Side-chain requirements for a helical minibinder of a phage major capsid protein

A broad protein surface that mixes nonpolar side chains with exposed backbone poses two chemical problems at once. A binder must cover the nonpolar parts closely, yet any polar group it shields from water needs a new hydrogen-bonding partner. The chosen site on the major capsid protein of a phage, from unclassified Prolixibacteraceae, was such a surface, and the binder was a pair of helices totalling 63 residues.

Target sequence: MAITTTQVVQEYGAYYIDAGQNKKRILQQLSQGREIVNFATPIKTDDTIFRLANATFQSLVQPFQKAFTQKGGVAIVPKEIRQYRFKIDDEFMPDELYATWLGFLTANNVNRKDWPFVKWLVENYYKNQIDQDMELNEYYNGVYAAPEAGTAGANGTSMVGVKKLLQDGVDAGTMNYVDIEALDPSTIFDQVELFTDSIAEVYQGIKMNVFMSRKWYKKYMQDKRAQGFYQKTSDAQIDSRIDFTPLDVVPLASMVGTDDIFCTPKQNFLHISPATLTKNNFKMEEAKRAVAVMGDWSEGLGFGIDQIVWTNKAATGSASA

Starting binder sequence: SRKLYQKLIQTFMKEWDKLHDKYEENNDEENSDEFYKKFEDLNIKFLEMLAKAKKKEEEEKKS

Structure prediction before any mutation:
């Protein structure tokens, strides 16, 4: 006979609520991703909005007229990096997951003393699914859309992701667009060199990462090998450093399905999350013959200075070919 | 010039790292608002210096 809903909720209470350090640990982990967030600089704030500044630049030249009409200059305007509120709402019957937990113990050669069912359920089963969903649907590809009341929100609508930030920055003229044409597996090596040439004067002595999808990373490394790499490092490791630069090519799962490339100093890529742990929450309740799981947390991504972000994304409505 | 632009970015990165290191060393609630203000001020300072560098670059193109 499997574990009951009452036993699960009681064990959750004993493991997480009564032992406050375990609760604190999982609340901290809710606002932490596993891949793209590691390349960002963390800022903790309880404000929903982290306030910064941006600049607009206007050309001086205008058609002649007798009236004095001041034009041009630089305006400092407000810029904001927003924290978004996320949640999971799920229900499960304990019998549905009990065998999966036992399989986890066997596969990892661990025992139920070190990995009780509720620890596995929260820290492995749910946390891994949250991390995967955030990485694949939200951090890069997300476009915020408030859900209809009473209807579950769609994938990729929980936050403004990096893709939207890059598009908005290029559309506003505040970020650096680099036209390298449509990516092609036979020319991707040359296209990345063209990308880095546009920022060459800036990155002398500056270590930065050039981010792309895992697909294009693989194509880049294959093309690099085919065009001029005759010496192979051990274990088929190929140097990811872009030749003659302090730049490294970095693959991201979050960028799946895109042909996007972007580059900025780590100091300029910010991950915002709450300073106060109790702003995040995770709980379990009995719900008839099931256990309800409810988690909520806040986080956001943004850039500090748009003018030191480079991307191959063209402005909306323009052709890059 | 481009040498000035590179210097601005390197200076920004150094000052940002210093501020962030102090923030992490003093990560308590009493210091949070002060550090947020300093991050914003650094951002504004960099943008003003960038604007001056761009204006100077435009003048060089005209001469």
């Amino acid at each position: 006979m499997a574990i009951t809903t009452t036993q699960v909720v009681q064990e959750y209470g004993a493991y997480y609520i009564d032992a406050g350090q375990n609760k604190k640990r999982i609340l901290q982990q809710l606002s932490q991703g596993r891949e793209i967030v590691n390349f960002a600089t963390p800022i903790k704030t309880d404000d929903t909005i982290f306030r910064l500044a941006n600049a607009t630049f206007q050309s001086l030249v205008q058609p002649f007229q007798k009236a004095f009409t001041q034009k041009g200059g630089v305006a400092i305007v407000p810029k904001e990096i927003r924290q978004y509120r996320f949640k999971i709402d799920d229900e499960f019957m304990p019998d549905e997951l009990y065998a999966t937990w036992l399989g986890f113990l066997t596969a990892n050669n661990v025992n139920r003393k070190d990995w009780p069912f509720v620890k596995w359920l929260v820290e492995n089963y749910y946390k891994n699914q949250i991390d995967q969903d955030m990485e694949l649907n939200e951090y890069y590809n997300g476009v915020y859309a408030a859900p209809e009341a009473g209807t579950a929100g769609a994938n990729g609508t929980s936050m403004v992701g990096v893709k939207k930030l890059l598009q908005d920055g290029v559309d506003a003229g505040t970020m650096n667009y680099v036209d390298i044409e449509a990516l092609d597996p036979s020319t991707i090596f040359d296209q990345v060199e063209l990308f880095t040439d546009s920022i060459a004067e800036v990155y002398q002595g500056i270590k930065m990462n050039v981010f792309m999808s895992r697909k294009w990373y693989k194509k880049y490394m294959q093309d690099k090998r085919a065009q001029g790499f005759y010496q192979k490092t051990s274990d088929a490791q190929i140097d990811s450093r872009i030749d003659f630069t302090p730049l490294d090519v970095v693959p991201l799962a979050s960028m799946v399905g895109t042909d996007d490339i972007f580059c900025t100093p780590k100091q300029n890529f910010l991950h915002i999350s709450p300073a106060t742990l109790t702003k995040n929450n995770f709980k379990m309740e009995e719900a008839k013959r099931a256990v309800a799981v409810m988690g909520d947390w806040s986080e956001g991504l943004g850039f500090g200075i748009d003018q030191i972000v480079w991307t191959n994304k063209a402005a909306t409505g323009s052709a890059s070919a | 010039s481009r040498k000035l632009y590179q210097k601005l970015i390197q200076t920004f990165m150094k000052e940002w790292d210093k501020l962030h290191d102090k923030y992490e060393e003093n990560n308590d609630e009493e210091n949070s608002d002060e550090f947020y203000k300093k991050f914003e001020d650094l951002n504004i300072k960099f943008l003003e210096m960038l604007a001056k560098a761009k204006k100077k670059e435009e003048e060089e193109k005209k001469s």

All structures and effects reported here are predictions from a structural model, plausible but untested by experiment. Each trial was built on and compared with the best design so far, called the template. Substitutions always refer to the binder.

The first trial combined N43S, F46H and A51G in the second helix. Asn43 had hydrogen-bonded to the target backbone at Ala53 and Gly304, Phe46 had rested on target Ile305 and Ile308, and Ala51 on target Phe57 and Val74. Once these substitutions were made, the predicted interaction was undermined, and the starting design was kept. The variant could not be placed reliably, so its contacts were unknown. A shorter polar group, a less hydrophobic ring and a helix-weakening glycine were all plausible causes.

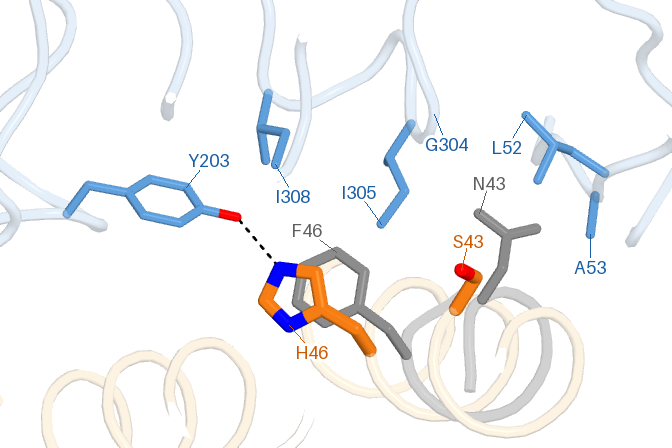
N43S and F46H near target Ala53, Gly304, Ile305 and Ile308, with old side chains in gray, new ones in orange and target residues in blue. These views use one predicted model apiece and draw its polar contacts as dashes; the text goes by what most predictions agree on, which may be fewer bonds.

The next trial introduced I9L, Y36Q and E40M. Ile9 had contacted target Val202, Ile206 and Ile308. Tyr36 had lain against target Phe50 and bonded to the backbone of Lys44 and Thr45, while Glu40 only grazed target Arg51 and Leu52. This variant's computed binding was far stronger, and it became the template. Leu9 exchanged target Val202 for Tyr203, Gln36 bonded to the backbone of target Arg51, and Met40 lay along target Arg51, Leu52 and Ala53. Covering that strand with a flexible nonpolar chain in place of a carboxylate may have helped, although the three contributions were not separated.

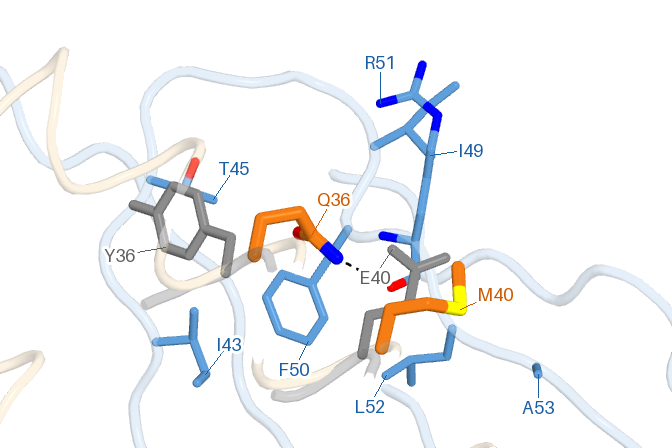
Y36Q and E40M beside target Phe50, Arg51, Leu52 and Ala53.

Q10N, K54Q and E58K followed. Gln10 had touched target Ile206 and Lys54 target Phe57, whereas Glu58 had no persistent partner. Given these substitutions, the model expected greatly diminished binding, and they were discarded. Asn10, a methylene shorter, scarcely reached Ile206. Gln54 still met Phe57, but binder Ala51 no longer did, and Lys58 remained unengaged. These small losses did not fully explain so large a decline.

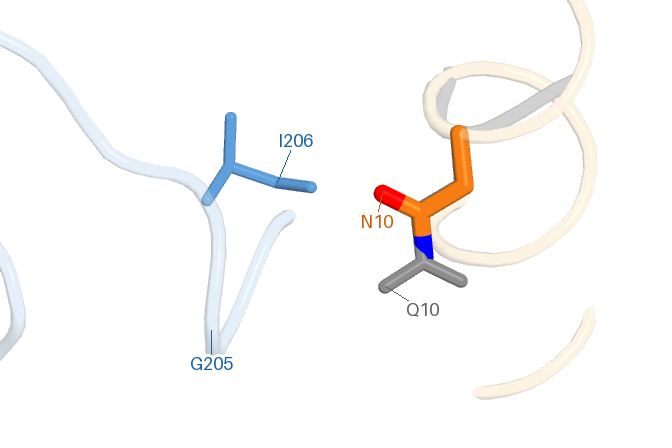
Q10N beside target Gly205 and Ile206.

Y5R, M13L and A51Y were then tried together. Tyr5 had covered target Val202 and Tyr203, Met13 had met target Ile206, Pro265 and Gln267, and Ala51 sat by target Phe57 and Val74. The resulting binder was predicted to hold the target more tightly and became the template. Arg5 kept Val202, and Leu13 kept Pro265 and Gln267, each giving up a neighbor, while Tyr51 extended to target Gly73. A ring probably covered the Phe57 patch better than a methyl group, though the other substitutions may have shared in the gain.

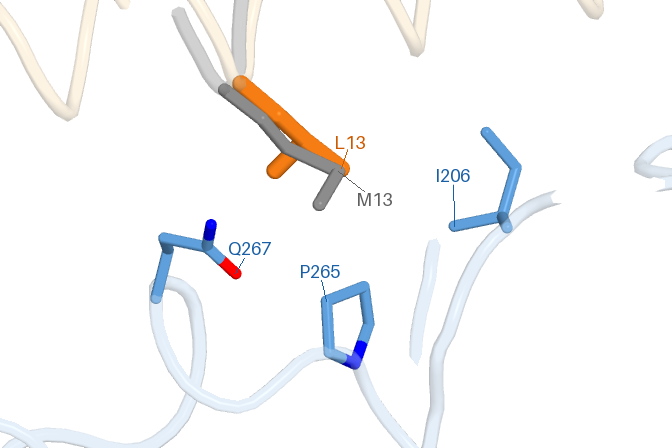
M13L near target Ile206, Pro265 and Gln267.

Another trial combined L9R, H20R and L47F. Leu9 had nestled among target Tyr203, Ile206 and Ile308, and His20 had touched target Thr41 and bonded to the Pro42 backbone. Leu47 had fitted among target Ala53 to Ala55, Ile76, Ile305 and Gln307. Introduced into the binder, these substitutions severely compromised the predicted affinity and were dropped. No dependable arrangement of the complex emerged. Burying a charge at position 9 or crowding a ring into position 47 could each have been responsible.

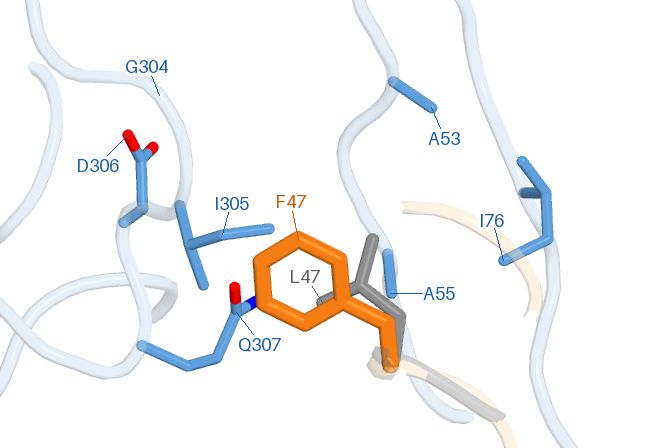
L47F, laid onto the earlier design's pose, among target Ala53, Ala55, Ile76, Ile305 and Gln307.

R5M, E29Y and N43I came next. Arg5 had touched target Val202, Glu29 in the binder's loop lay near the like charge of target Asp46, and Asn43 touched target Ile305 and bonded to the Gly304 backbone. With these substitutions made, the modelled interaction was weakened, and the template stood. Met5 retained Val202, and Tyr29 reached target Lys44 and Ala275. Ile43 met target Leu52, Gly304 and Ile305 but could not form the hydrogen bond, and binder Leu47 lost target Ala53 and Ile305. These losses may have outweighed the relief of charge repulsion.

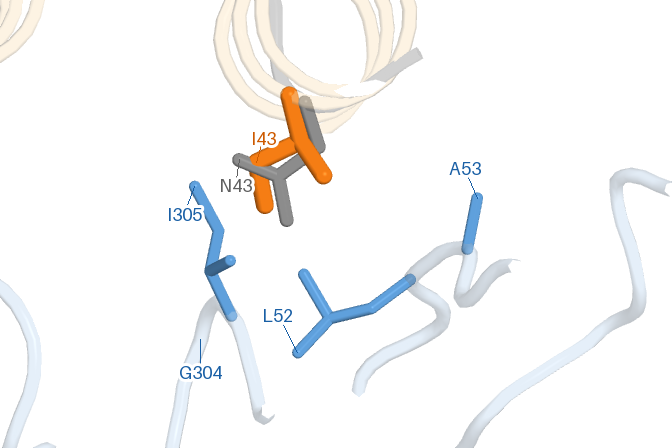
N43I among target Leu52, Ala53, Gly304 and Ile305.

The following trial made D33E, F39Q and Y51R. Asp33 had been close to target Asp47, Phe39 had leaned on target Phe50, and Tyr51 on target Phe57, Gly73 and Val74. The variant's predicted binding was much weaker, so none was kept. Glu33 had no lasting contact, Gln39 shifted to target Leu52, and Arg51 of the binder retained only Val74. Removing the aromatic partners of both target phenylalanines was a likely cause.

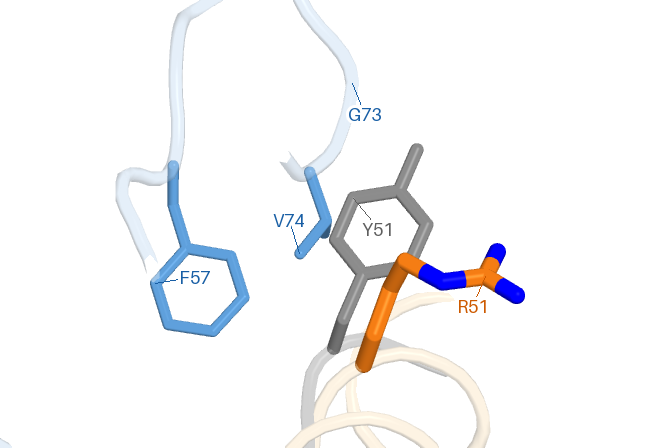
Y51R near target Phe57, Gly73 and Val74.

Q6T was tested alone. In this template, Gln6 only brushed the target from Val202 to Gly205. Given Q6T, the model expected improved binding, and the variant became the template. Thr6 hydrogen-bonded to the backbone of target Gln204, and binder Met40 regained contact with target Ala53. A hydroxyl on a short side chain probably suited this nearby loop, since it could bond without immobilizing a long, flexible chain.

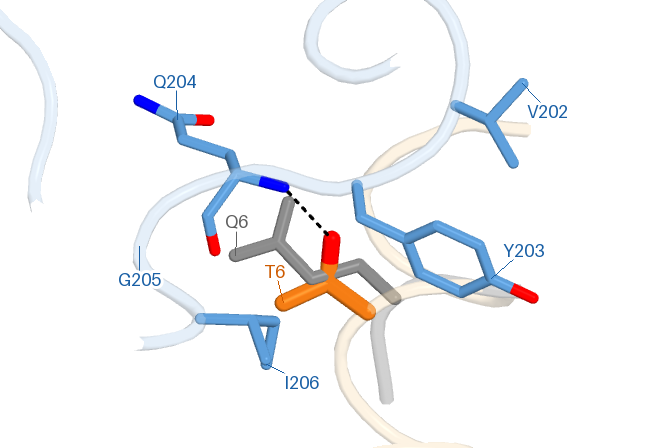
Q6T beside the target segment from Val202 to Ile206.

R2Y, N27R and F46M were then combined. Arg2 had stretched along target Glu201 to Gln204, bonding to Gln204 and the Ala200 backbone. Asn27 had just skimmed target Lys44, and Phe46 covered target Ile305 and Ile308. This binder was predicted to hold the target far more loosely and was set aside. Arg27 gained a bond to the Lys44 backbone, but Tyr2 lost both of arginine's hydrogen bonds and Met46 lost Ile308. Either loss could have contributed.

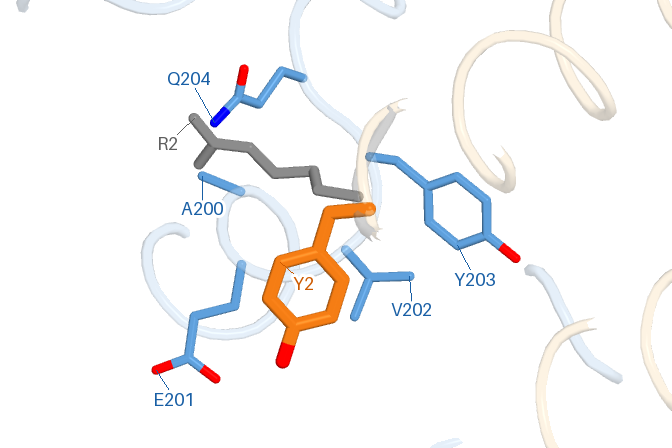
R2Y beside the target segment from Ala200 to Gln204.

T6L, F12R and E24L formed the next trial. Thr6 had bonded to the backbone of target Gln204, Phe12 had rested on target Ile305, and Glu24 hardly reached target Pro42. Together they gave a sharply reduced computed affinity, leaving the template unchanged. Leu6 touched target Tyr203 and Ile206 without the hydrogen bond, and neither Arg12 nor Leu24 found a stable partner. The nonpolar and charged side chains at positions 6 and 12, respectively, seemed ill matched to their surroundings.

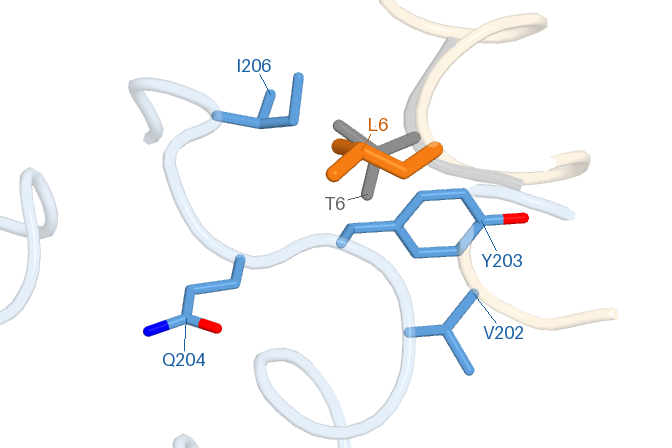
T6L near target Val202, Tyr203, Gln204 and Ile206.

Next came R2H, D17N and N43W. Arg2 had bonded to target Ala200 and Gln204, Asp17 to target Gln267, and Asn43 to target Gly304. Once these were made, the predicted interaction was badly undermined, and the variant was abandoned. His2 bonded to the backbone of target Glu201 instead, and Asn17 kept its bond but packed less against Gln267. Trp43 touched target Leu52, Gly304 and Ile305 without bonding. As with isoleucine, nonpolar contact apparently did not replace the amide at position 43, though that substitution was not isolated.

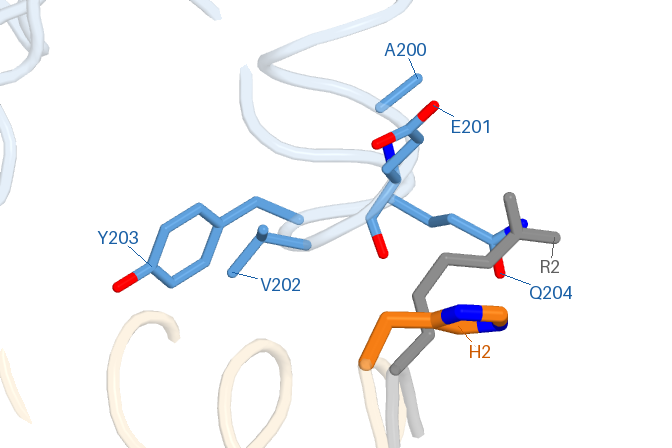
R2H beside the target segment from Ala200 to Gln204.

F46M was then examined by itself, replacing the ring that spanned target Ile305 and Ile308. Its modelled binding was far weaker than the template's, and Phe46 was retained. Met46 reached only Ile305, and binder Leu50 lost target Gln307. Hydrophobicity alone therefore seemed insufficient, with a broad, rigid ring needed to bridge the isoleucines. This substitution could also have accounted for the earlier decline alongside R2Y and N27R.

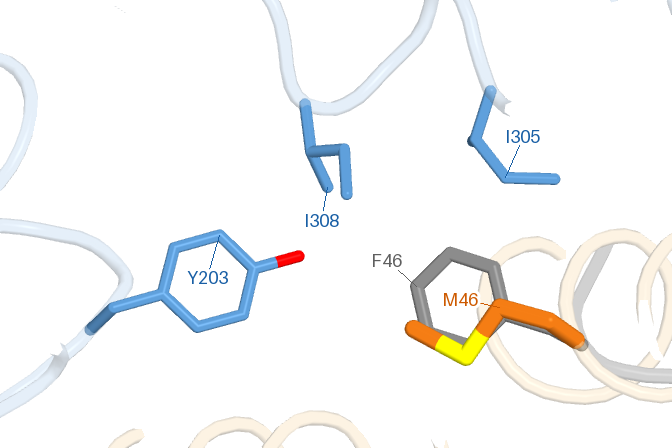
F46M near target Tyr203, Ile305 and Ile308.

A further trial joined F12M, E24L and Y51F. Phe12 had touched target Ile305, Glu24 had grazed target Pro42, and Tyr51 had covered target Phe57, Gly73 and Val74. Given these substitutions, the model expected diminished binding, and the template was kept. Met12 still met Ile305, Leu24 remained marginal, and Phe51 traded Gly73 for target Ala55. Binder Trp16 moved from target Thr41 and Leu270 toward Asn268, Gly304 and Ile305, suggesting that losing the nearby Phe12 ring had disturbed its packing.

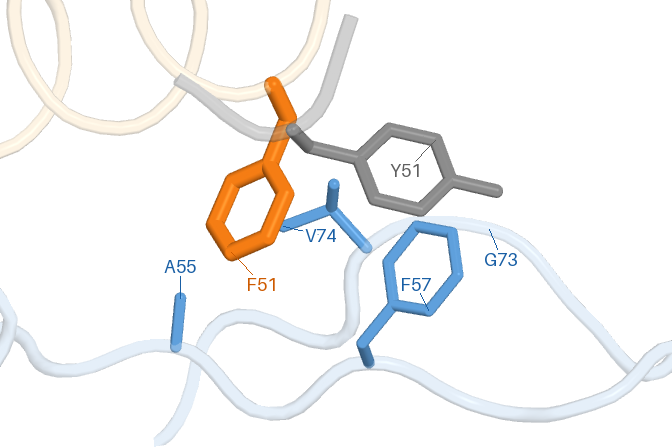
Y51F among target Ala55, Phe57, Gly73 and Val74.

K62N altered a residue near the binder's C terminus that had no regular target contact. The variant was predicted to bind about as well as the template, which stayed in place. Asn62 was equally unengaged, which probably explained the indifference. Binder Trp16 lost target Thr41 at no evident cost.

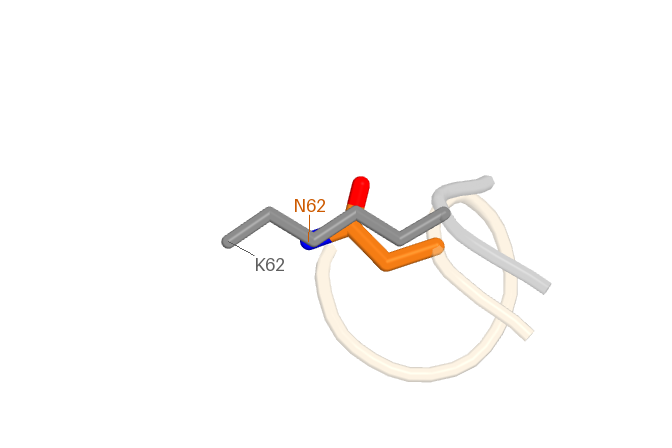
K62N, with no target residue close enough to be drawn.

L9M, N43D and L47K were tried together. Leu9 had met target Tyr203, Ile206 and Ile308, Asn43 had bonded to target Gly304, and Leu47 lay among target Ala53 to Ala55, Ile305 and Gln307. These substitutions heavily compromised the predicted affinity and were not adopted. Met9 kept the same neighbors, but Asp43, whose carboxylate could not donate to a backbone carbonyl, lost its bond. Lys47 bonded to target Ala53 and Asn54, while binder Tyr51 lost target Gly73 and Val74. The new bonds probably could not repay the cost of placing charges against Ile305.

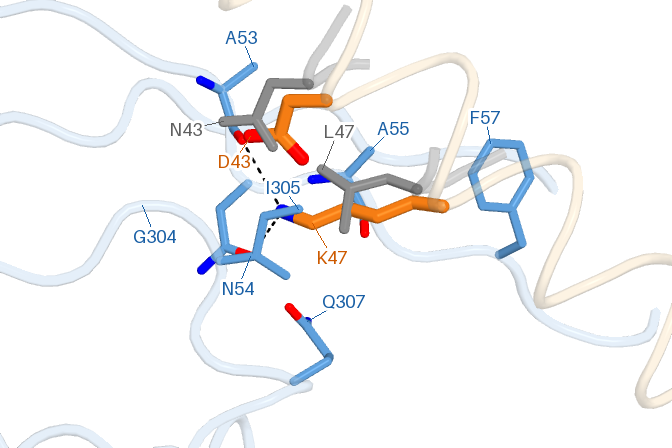
L47K and N43D near target Ala53, Asn54, Gly304 and Ile305.

R2K, F12M and W16Y all lay in the first helix. Arg2 had bonded to target Ala200 and Gln204, Phe12 had touched target Ile305, and Trp16 had spanned target Thr41, Ile43, Gln267 and Leu270. With these made, the computed interaction was weakened, and the template remained. Lys2 kept the Ala200 bond but not that to Gln204, Met12 lost steady contact, and Tyr16 reached only Gln267. Binder His20 and Tyr23 also lost their bonds to the target backbone, perhaps because the smaller ring no longer seated the helix.

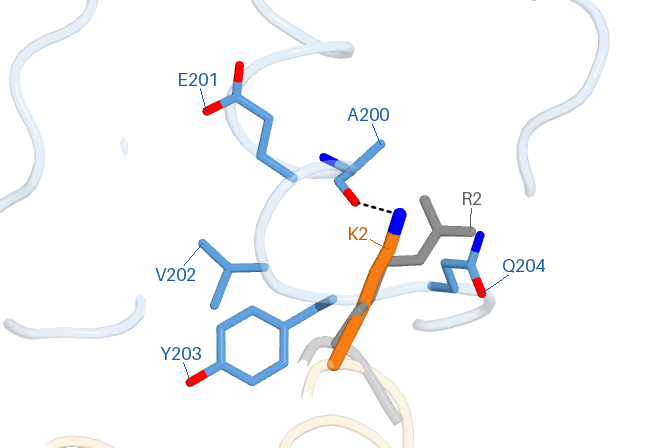
R2K beside the target segment from Ala200 to Gln204.

R2Y was also paired with W16H and L47I. Arg2 had bonded to target Ala200 and Gln204, Trp16 had reached from target Thr41 to Leu270, and Leu47 had contacts including target Ala53, Ile305 and Gln307. Predicted binding was far weaker, and the substitutions were discarded. Tyr2 made no hydrogen bonds, and His16 bonded to the backbone of target Gln267 but lost its other neighbors. Ile47 gained target Ile76 while losing Ala53 and Gln307. Reduced coverage at position 16 and altered branching at position 47 may both have mattered.

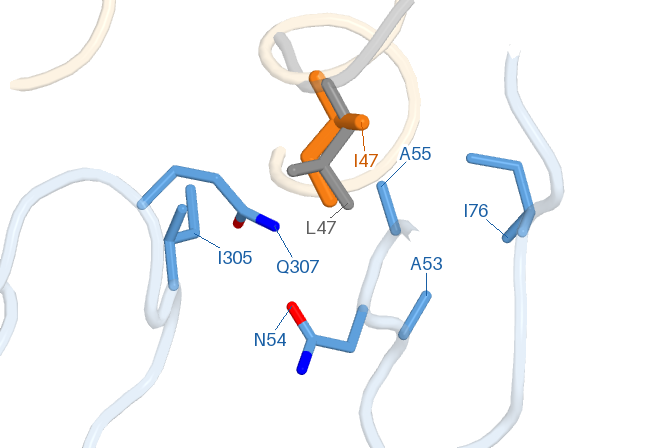
L47I among target Ala53, Asn54, Ala55, Ile76, Ile305 and Gln307.

The best design overall was the template established by Q6T, which also carried Y5R, I9L, M13L, Y36Q, E40M and A51Y. It had a confidently modelled interface and was predicted to bind far better than the starting design.

Final binder sequence: SRKLRTKLLQTFLKEWDKLHDKYEENNDEENSDEFQKKFMDLNIKFLEMLYKAKKKEEEEKKS

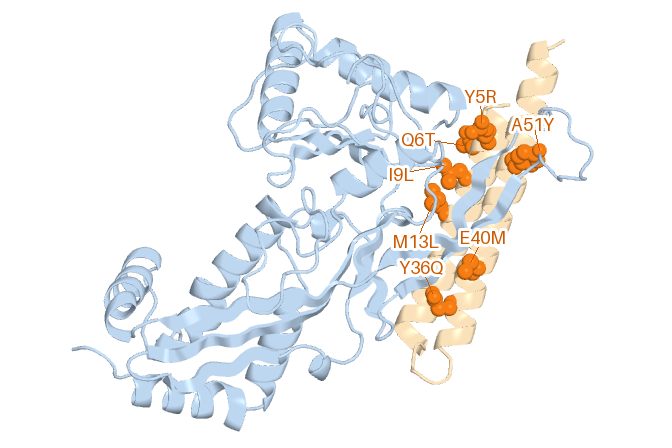
The final complex, with the target in pale blue, the binder in pale orange and side chains that differ from the start as orange spheres.

The predictions favored a nonpolar center over target Ile206, Ile305 and Ile308, supplied by binder Leu9, Phe12, Phe46 and Leu47. Around it, they favored a large ring at position 16 near target Gln267 and Leu270, aromatics at 39 and 51 against target Phe50 and Phe57, and methionine at 40 along the target strand bearing Leu52. The preferred polar side chains reached the target backbone: Arg2 at Ala200, Thr6 at Gln204, His20 at Pro42, Gln36 at Arg51 and Asn43 at Gly304. The evidence was firmest for Thr6 and Phe46, whose positions were tested singly, while the other preferences were inferred from grouped substitutions. On that basis, the predictions argued against putting charges in the nonpolar center, shrinking the rings at 12, 16 and 46, or trading a backbone hydrogen bond at 6 or 43 for nonpolar bulk.